# Tuning a Nanobody Against a Bacterial Protein Tyrosine Phosphatase

The target was a protein tyrosine phosphatase from bacteria, and the binder was a nanobody.

Target sequence: MKNVLVLCTGNSCRSQMAQGYLEHFAKSRANIYSAGIETHGLNKKAVAIMKEDGIDISHHTSNNVDEYKEMDFDFIITVCDHANENCPFIPSKNAVRLHHNFKDPSKVKGSEEEIQEAFRSTRNQIKDWCEKFVNDNL

Starting nanobody: QVQLQESGGGLVQAGGSLRLSCAASGSTSGINYMGWYRQAPGKQRELVAVIYLGRTHYADSVKGRFTISRDNAKNTVYLQMDSLRPEDTAVYYCNAQNLRIPGENYWGQGTQVTVSS

Backbone model:
Amino acid sequence: MKNVLVLCTGNSCRSQMAQGYLEHFAKSRANIYSAGIETHGLNKKAVAIMKEDGIDISHHTSNNVDEYKEMDFDFIITVCDHANENCPFIPSKNAVRLHHNFKDPSKVKGSEEEIQEAFRSTRNQIKDWCEKFVNDNL
Amino acid sequence: QVQLQESGGGLVQAGGSLRLSCAASGSTSGINYMGWYRQAPGKQRELVAVIYLGRTHYADSVKGRFTISRDNAKNTVYLQMDSLRPEDTAVYYCNAQNLRIPGENYWGQGTQVTVSS
């Protein structure tokens, strides 16, 4: 059983979507956790867009990295856009570290439809990445 | 493959300074994580300092005393260690990773730092 930690700045949107897909693809092969450094709770648009693809993340919590500092992880994955935000870092003795940039859809401005499409686009990119990660590593 | 060569270790009195260097050679173009770990006798290897996605991070025990820097033209990372204490005594290891590819994680052979009281 592998332990996987997914990090983003706020742990409200991108890392929550990633947690949902990693849980879906990995099933019993891994325990999936997510956290951030500036937590603001679970984003309702992220919940809605994940439900659109049949994944219920409404029970997820928005967690600070400090909650997991005593836990050992096999993988630590950052999914923040590091050129435009501060990516979290947590020390680890043995974790394999991975990083992939995803834009923050919660910062998109426009009509309600344009915002929804931004969430869907980011969701689809995260889904594809998570599926490949599970297939290659778990 | 990436090879890492540390230098700059040695014996120094408490309160003194040392500068460690780690030169990377080989297929270095994808390296986006470089830093220093240390291991004292009978203890687990611990993070000291790292440059991660263009930002520096330090262990709490060394903040304000140690400074990590990188010369990208020379593929070299440095650790300036000031105000050294006996508890800093350890083998210091250079580490480099490509965060896009699991298993692209490279270690140097280590350099001994000994701080006498």

Everything below about structure and binding was computed, taken from a model's own judgment of the interface, and nothing was measured. Residues are numbered sequentially along each chain.

## Round 1: p.Tyr33Gly, p.Arg55Gln and p.Pro102Phe

The starting nanobody was the first baseline. Its Tyr33, in CDR1, lay against the target's Arg97. Arg55, in CDR2, contacted the target's Asn86 and hydrogen-bonded to it, while Pro102, in CDR3, rested on the target's Leu98. All three were replaced together.

What happened to predicted binding with this trio was that it went down, and the baseline stayed as it was. The model gave no reliable placement for the variant, so its new contacts are unknown. One plausible cost was Gly33, which has no side chain to cover Arg97, but the three substitutions cannot be separated.

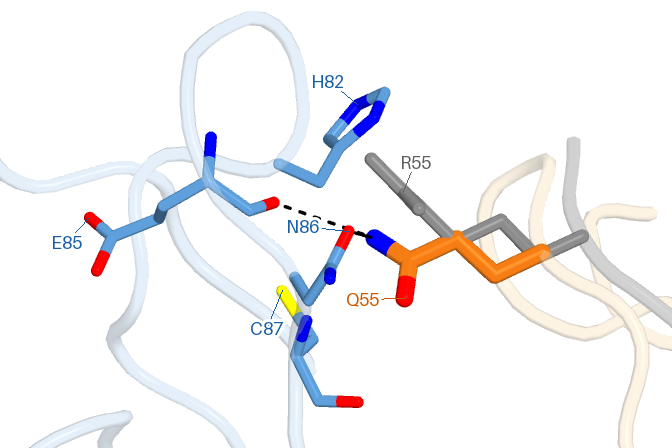
Close-up of p.Arg55Gln, with the old side chain in gray, the new one in orange and the target's His82, Glu85, Asn86 and Cys87 in blue. In every panel, a dashed line is a polar contact in that particular model; only those that persist from model to model count as bonds in the text.

## Round 2: p.Tyr33Gln, p.Asn98Asp and p.Arg100Asp

Tyr33 changed again, this time to a polar, non-aromatic glutamine. The other two substitutions put acids into CDR3, where the baseline's Asn98 had no steady contact with the target and Arg100 only grazed Leu98.

In this model, the combination appeared to leave the binder far worse at binding the target, so the baseline was kept. Its pose was too uncertain to show what replaced the old contacts. The loss of the aromatic ring facing Arg97 may have contributed, though the new acids could have mattered too.

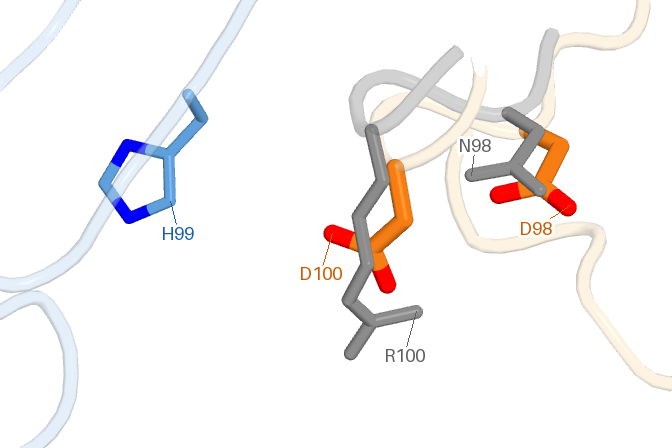
Close-up of p.Arg100Asp and p.Asn98Asp, laid onto the earlier design's pose near the target's His99.

## Round 3: p.Tyr33Pro, p.Tyr52Phe and p.Ile101Val

Tyr52, in CDR2, hydrogen-bonded to the target's Thr78 and lay against its Phe89. Phenylalanine kept the ring but dropped the hydroxyl. Proline took the place of Tyr33 opposite Arg97, and valine slightly shortened Ile101, a CDR3 residue that made only slight contact with Leu98.

The predicted outcome of this set for engagement of the target was a large loss, and the baseline did not change. No dependable pose came with it. Proline's lack of an aromatic ring at position 33 is one possible reason, but the blame cannot be assigned within the set.

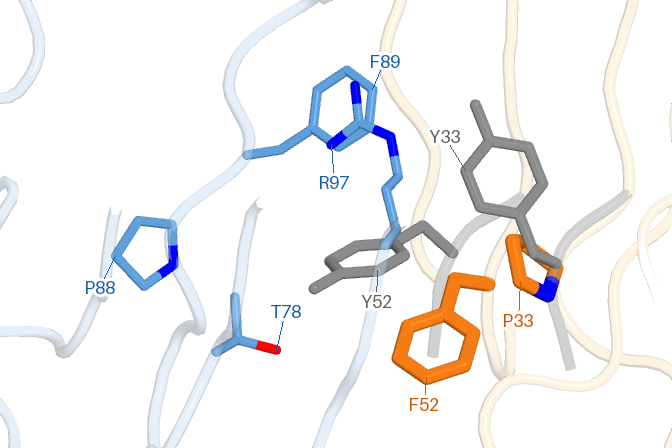
Close-up of p.Tyr52Phe and p.Tyr33Pro, laid onto the earlier design's pose beside the target's Thr78, Pro88, Phe89 and Arg97.

## Round 4: p.Tyr52Ser

Here Tyr52 was changed alone. Serine kept a hydroxyl but gave up the ring that had covered the target's Phe89.

The binding call for p.Tyr52Ser against the target was a large predicted loss, and the baseline stood. The model could not settle on a pose. Because this was a single substitution, the loss belongs to it, and the likely reason is size: serine is too small to replace tyrosine's contact with Phe89.

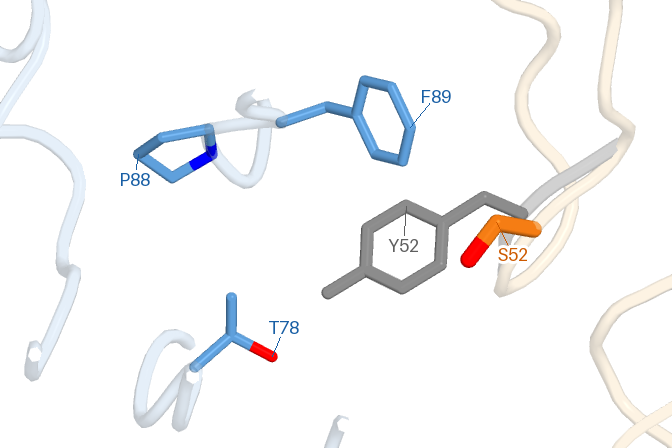
Close-up of p.Tyr52Ser, laid onto the earlier design's pose beside the target's Thr78, Pro88 and Phe89.

## Round 5: p.Arg55Glu, p.Leu99Ile and p.Ile101Arg

Glutamate reversed the charge at position 55, where arginine had met Asn86. In CDR3, Leu99 lay against the target's Arg97, Leu98 and His99 and shared a backbone-to-backbone hydrogen bond with His99. Isoleucine was a near match for it, whereas arginine at position 101 added a charge beside Leu98.

With these three made, binding to the target was likely to be far poorer, and the baseline was retained. The contacts of the variant could not be read with confidence. Glu55 may have been unwelcome near the target's own Glu85, since like charges repel, but the round did not test it alone.

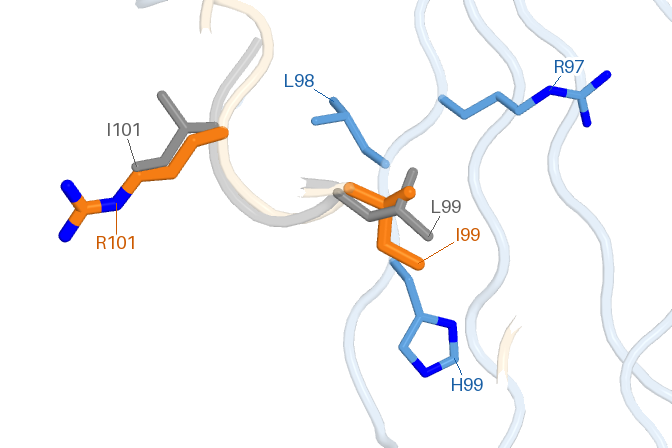
Close-up of p.Leu99Ile and p.Ile101Arg near the target's Arg97, Leu98 and His99.

## Round 6: p.Tyr33Gln, p.Tyr52Met and p.Arg55Asn

This round touched three contact residues: Tyr33 over Arg97, Tyr52 between Thr78 and Phe89, and Arg55 at Asn86. Their replacements were a polar chain, a flexible greasy chain and a short amide.

What happened to predicted binding was that it went down sharply, leaving the baseline in place. Again, no trustworthy pose emerged. Both aromatic rings were gone and Asn55 was much shorter than arginine, so contact was probably lost, although no single culprit stands out.

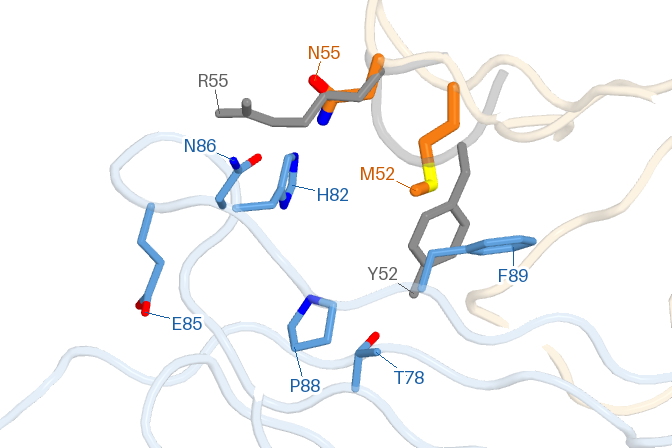
Close-up of p.Tyr52Met and p.Arg55Asn, laid onto the earlier design's pose near the target's Thr78, His82, Glu85, Asn86, Pro88 and Phe89.

## Round 7: p.Leu99Ile

The isoleucine from round 5 returned by itself, replacing the leucine that touched Arg97, Leu98 and His99.

In this model, p.Leu99Ile appeared to leave the binder about as good at binding the target as before, and the baseline was not replaced. Ile99 kept its contacts with Arg97 and His99, including the backbone hydrogen bond, but lost Leu98. Tyr52 gained contact with Thr78. The two side chains are similar in size and greasiness, which probably explains the tie. It also suggests that round 5's loss came mainly from its other substitutions.

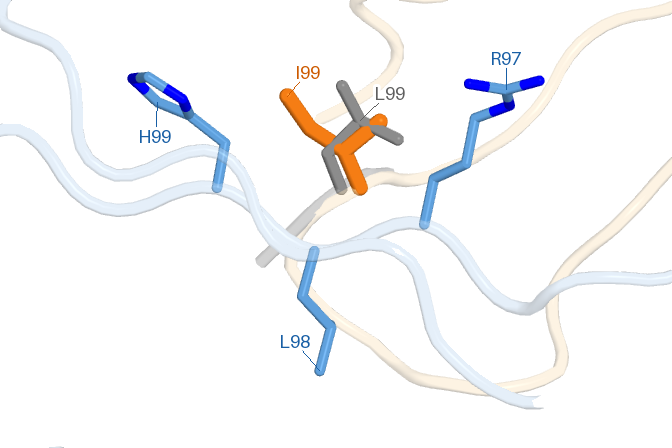
Close-up of p.Leu99Ile beside the target's Arg97, Leu98 and His99.

## Round 8: p.Val50Gln

Val50, in CDR2, presented a small greasy side chain to the target's Phe89. Glutamine was longer and polar.

The predicted outcome of p.Val50Gln for engagement of the target was a large loss, so the baseline carried on. The variant had no well-defined pose, but the substitution stood alone and the effect is its own. A polar amide was probably a poor match for the ring of Phe89.

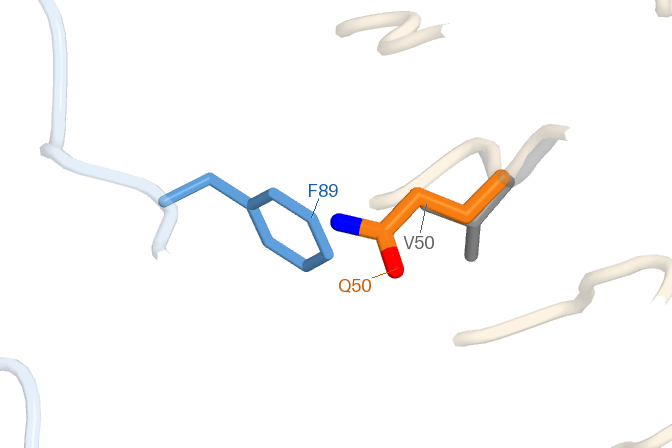
Close-up of p.Val50Gln, laid onto the earlier design's pose beside the target's Phe89.

## Round 9: p.Arg55Lys, p.Leu99Gln and p.Pro102Val

Lysine preserved the positive charge at position 55, opposite Asn86. Glutamine replaced the greasy Leu99, and valine replaced Pro102 on Leu98.

The binding call for this trio was a large predicted loss, and the baseline was unchanged. Its new contacts could not be resolved. Gln99 may have been the weak point, as a polar chain suits the neighborhood of Leu98 less well than leucine, but that remains a guess within a triple change.

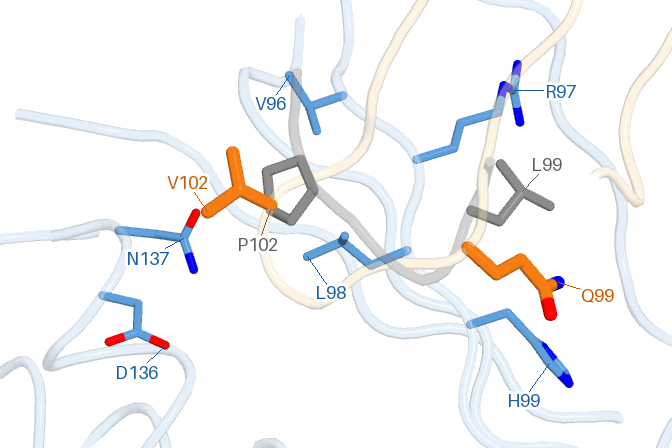
Close-up of p.Leu99Gln and p.Pro102Val near the target's Val96, Arg97, Leu98, His99, Asp136 and Asn137.

## Round 10: p.Leu99Met

Position 99 was changed alone once more. Leucine, touching Arg97, Leu98 and His99, gave way to methionine, which is also greasy but longer and more flexible.

With p.Leu99Met made, binding to the target was likely to be far better, and this variant became the new baseline. Met99 kept every contact leucine had made, including the backbone hydrogen bond. Around it, Tyr33 gained a hydrogen bond to Arg97, Tyr37 met Lys93, and Arg55 hydrogen-bonded to the backbone of Glu85. In exchange, Tyr52 lost its hydrogen bond to Thr78 and Arg55 its contact with Asn86. Methionine's flexibility may have helped the neighbors settle, but the contacts do not fully explain so large a gain.

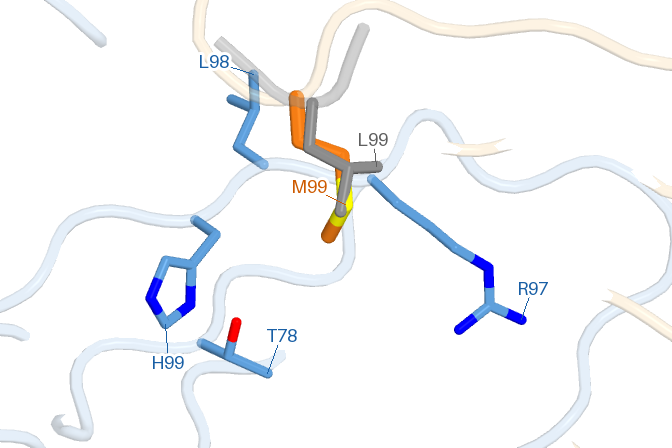
Close-up of p.Leu99Met near the target's Thr78, Arg97, Leu98 and His99.

## Round 11: p.Tyr33Phe, p.Tyr52Glu and p.Pro102Phe

In the new baseline, Tyr33 both touched and hydrogen-bonded to Arg97, Tyr52 lay against Phe89, and Pro102 touched Leu98 and Asn137. The substitutions removed a hydroxyl, introduced an acid, and put a large ring in place of proline.

What happened to predicted binding was that it went up, and all three substitutions were carried forward. Phe33 stayed on Arg97 without the hydrogen bond. Glu52 still touched Phe89 and formed a salt bridge with Arg97. Phe102 reached Leu98, Trp129, Lys132, Phe133 and Asp136. The new charge pairing and wider aromatic contact probably outweighed the lost hydrogen bond, though their shares are unknown.

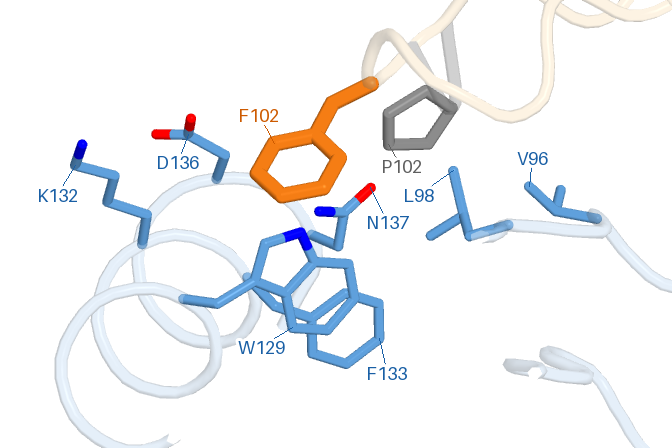
Close-up of p.Pro102Phe near the target's Val96, Leu98, Trp129, Lys132, Phe133, Asp136 and Asn137.

## Round 12: p.Phe33Tyr, p.His57Tyr and p.Phe102Val

Tyrosine returned at position 33, over Arg97. His57, a CDR2 residue touching Phe89, also became tyrosine, and valine replaced Phe102 in its broad contact with the target's helical residues and Leu98.

In this model, the set appeared to leave the binder worse at binding the target, and the baseline held. Tyr33 regained its hydrogen bond to Arg97, and Tyr57 still touched Phe89. Val102, however, reached only Leu98 and Asn137. That smaller footprint is the clearest visible cost, though not a proven cause.

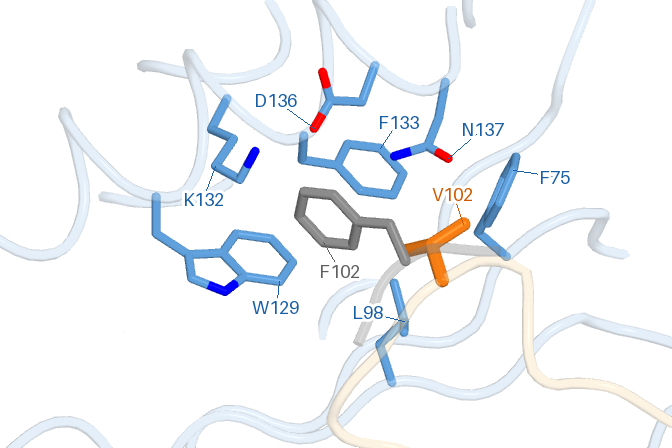
Close-up of p.Phe102Val near the target's Phe75, Leu98, Trp129, Lys132, Phe133, Asp136 and Asn137.

## Round 13: p.Asn105Leu

Asn105, late in CDR3, made only a light contact with the target's Val96. Leucine exchanged its polar amide for a greasy chain.

The predicted outcome of p.Asn105Leu for engagement of the target was a large loss, and the baseline remained. Leu105 itself lightly touched Asn94 and Val96, and Arg45 gained a hydrogen bond to Asn94. Elsewhere, Tyr37 left Lys93, Gln97 lost its hydrogen bond to the backbone of Ala95, and Trp107 left Asn94. The loss of polarity may have disturbed this edge of the interface, so a residue with little direct contact could still matter.

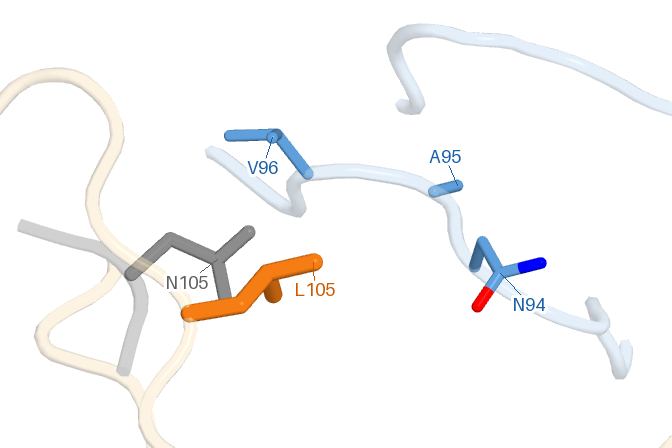
Close-up of p.Asn105Leu near the target's Asn94, Ala95 and Val96.

## Round 14: p.Glu52Ser, p.Arg55Leu and p.Phe102Val

Glu52 held the salt bridge with Arg97 and touched Phe89. Arg55 now contacted the target's His82 and hydrogen-bonded to its backbone. Phe102 covered Leu98 and the helical residues. Each received a replacement without charge or aromaticity.

The binding call for this combination was a large predicted loss, so the baseline was kept. No firm pose was available. Neither Ser52 nor Leu55 could supply the charge it replaced, a likely part of the cost, but the three effects remain tangled.

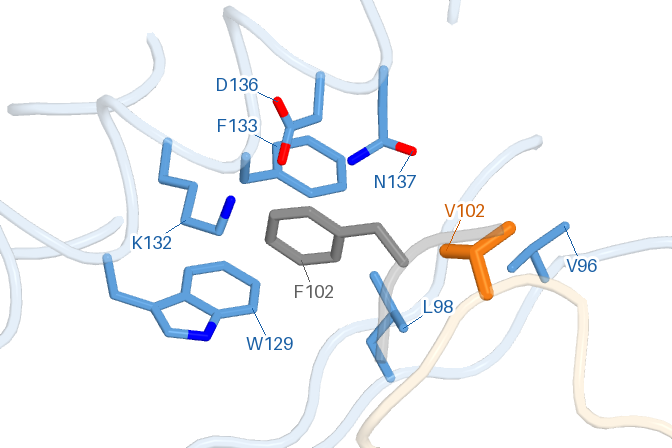
Close-up of p.Phe102Val near the target's Val96, Leu98, Trp129, Lys132, Phe133, Asp136 and Asn137.

## Round 15: p.Arg55Gln, p.His57Leu and p.Phe102Lys

Glutamine took over from Arg55 at His82, leucine from His57 at Phe89, and lysine from Phe102 beside Leu98 and the helix.

With these made, binding to the target was likely to be far poorer, and the baseline was left alone. The model offered no clear pose. Lys102 lost the aromatic face and brought a positive charge near the target's Lys132, a plausible but unisolated problem.

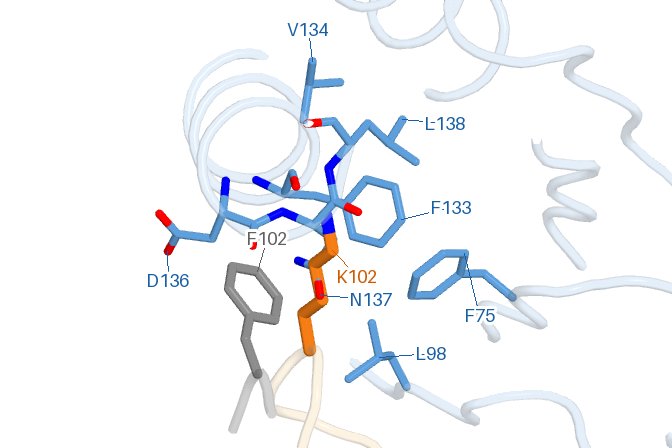
Close-up of p.Phe102Lys, laid onto the earlier design's pose near the target's Phe75, Leu98, Phe133, Val134, Asp136, Asn137 and Leu138.

## Round 16: p.Arg100Asn

Arg100, in CDR3, now only brushed the target's His99. Asparagine was shorter and uncharged.

What happened to predicted binding with p.Arg100Asn was that it stayed about the same, and the baseline was not replaced. Asn100 made the same faint contact with His99. With so little contact at stake, there was probably little to lose.

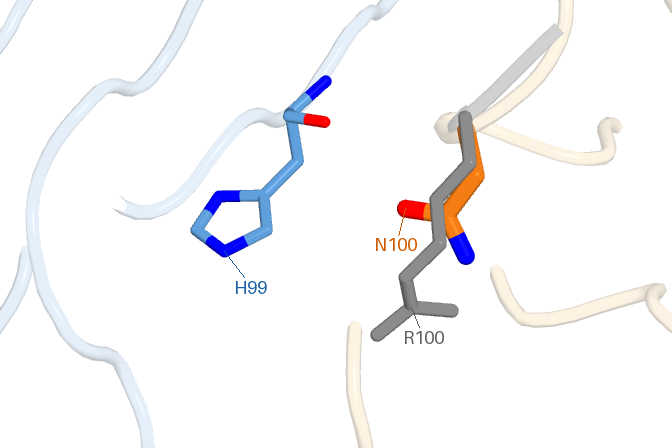
Close-up of p.Arg100Asn beside the target's His99.

## The best design

The best design overall was the round 11 variant, which carried Phe33, Glu52, Met99 and Phe102. It was predicted to bind far better than the starting nanobody.

Final nanobody: QVQLQESGGGLVQAGGSLRLSCAASGSTSGINFMGWYRQAPGKQRELVAVIELGRTHYADSVKGRFTISRDNAKNTVYLQMDSLRPEDTAVYYCNAQNMRIFGENYWGQGTQVTVSS

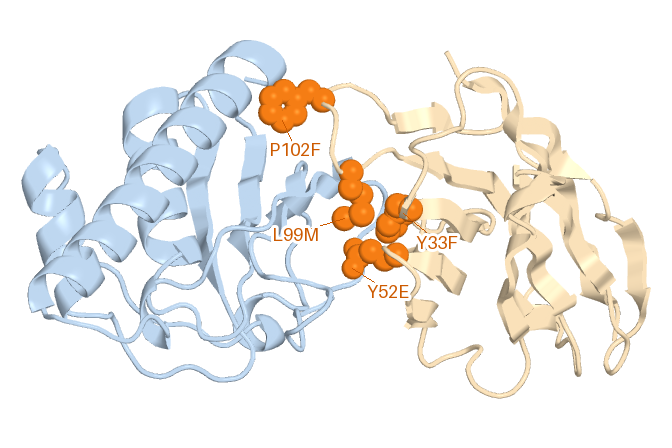
The whole final complex, with the target in pale blue, the binder in pale orange and the side chains that differ from the start shown as orange spheres.

## What this target wants from a binder

The predictions favor a greasy, flexible side chain at position 99, against the target's Arg97, Leu98 and His99. Methionine was clearly preferred to leucine when tested alone, while isoleucine merely matched leucine. Glutamine appeared only in a losing combination.

Around the target's Phe89, they favor keeping Val50 greasy and avoiding glutamine there. Position 52 needs enough side chain to reach Phe89. Serine failed alone, whereas glutamate, which can also pair with Arg97, belonged to the winning set. His57 is best left in place for now, since its replacements were tried only in losing groups.

At position 33, an aromatic ring over Arg97 looks sensible: every non-aromatic replacement sat in a losing set. The choice between phenylalanine and tyrosine remains open. At position 102, phenylalanine offers broad contact with Leu98, Trp129, Lys132, Phe133 and Asp136. Its record is mixed, because it also appeared in the losing first round, but valine and lysine never featured in a gain.

Arg55 also merits caution. Every replacement coincided with a loss, yet none was tested alone. Asn105 should stay polar, as leucine there was costly despite the position's light contact. Position 100 tolerated asparagine and seems a freer place to vary.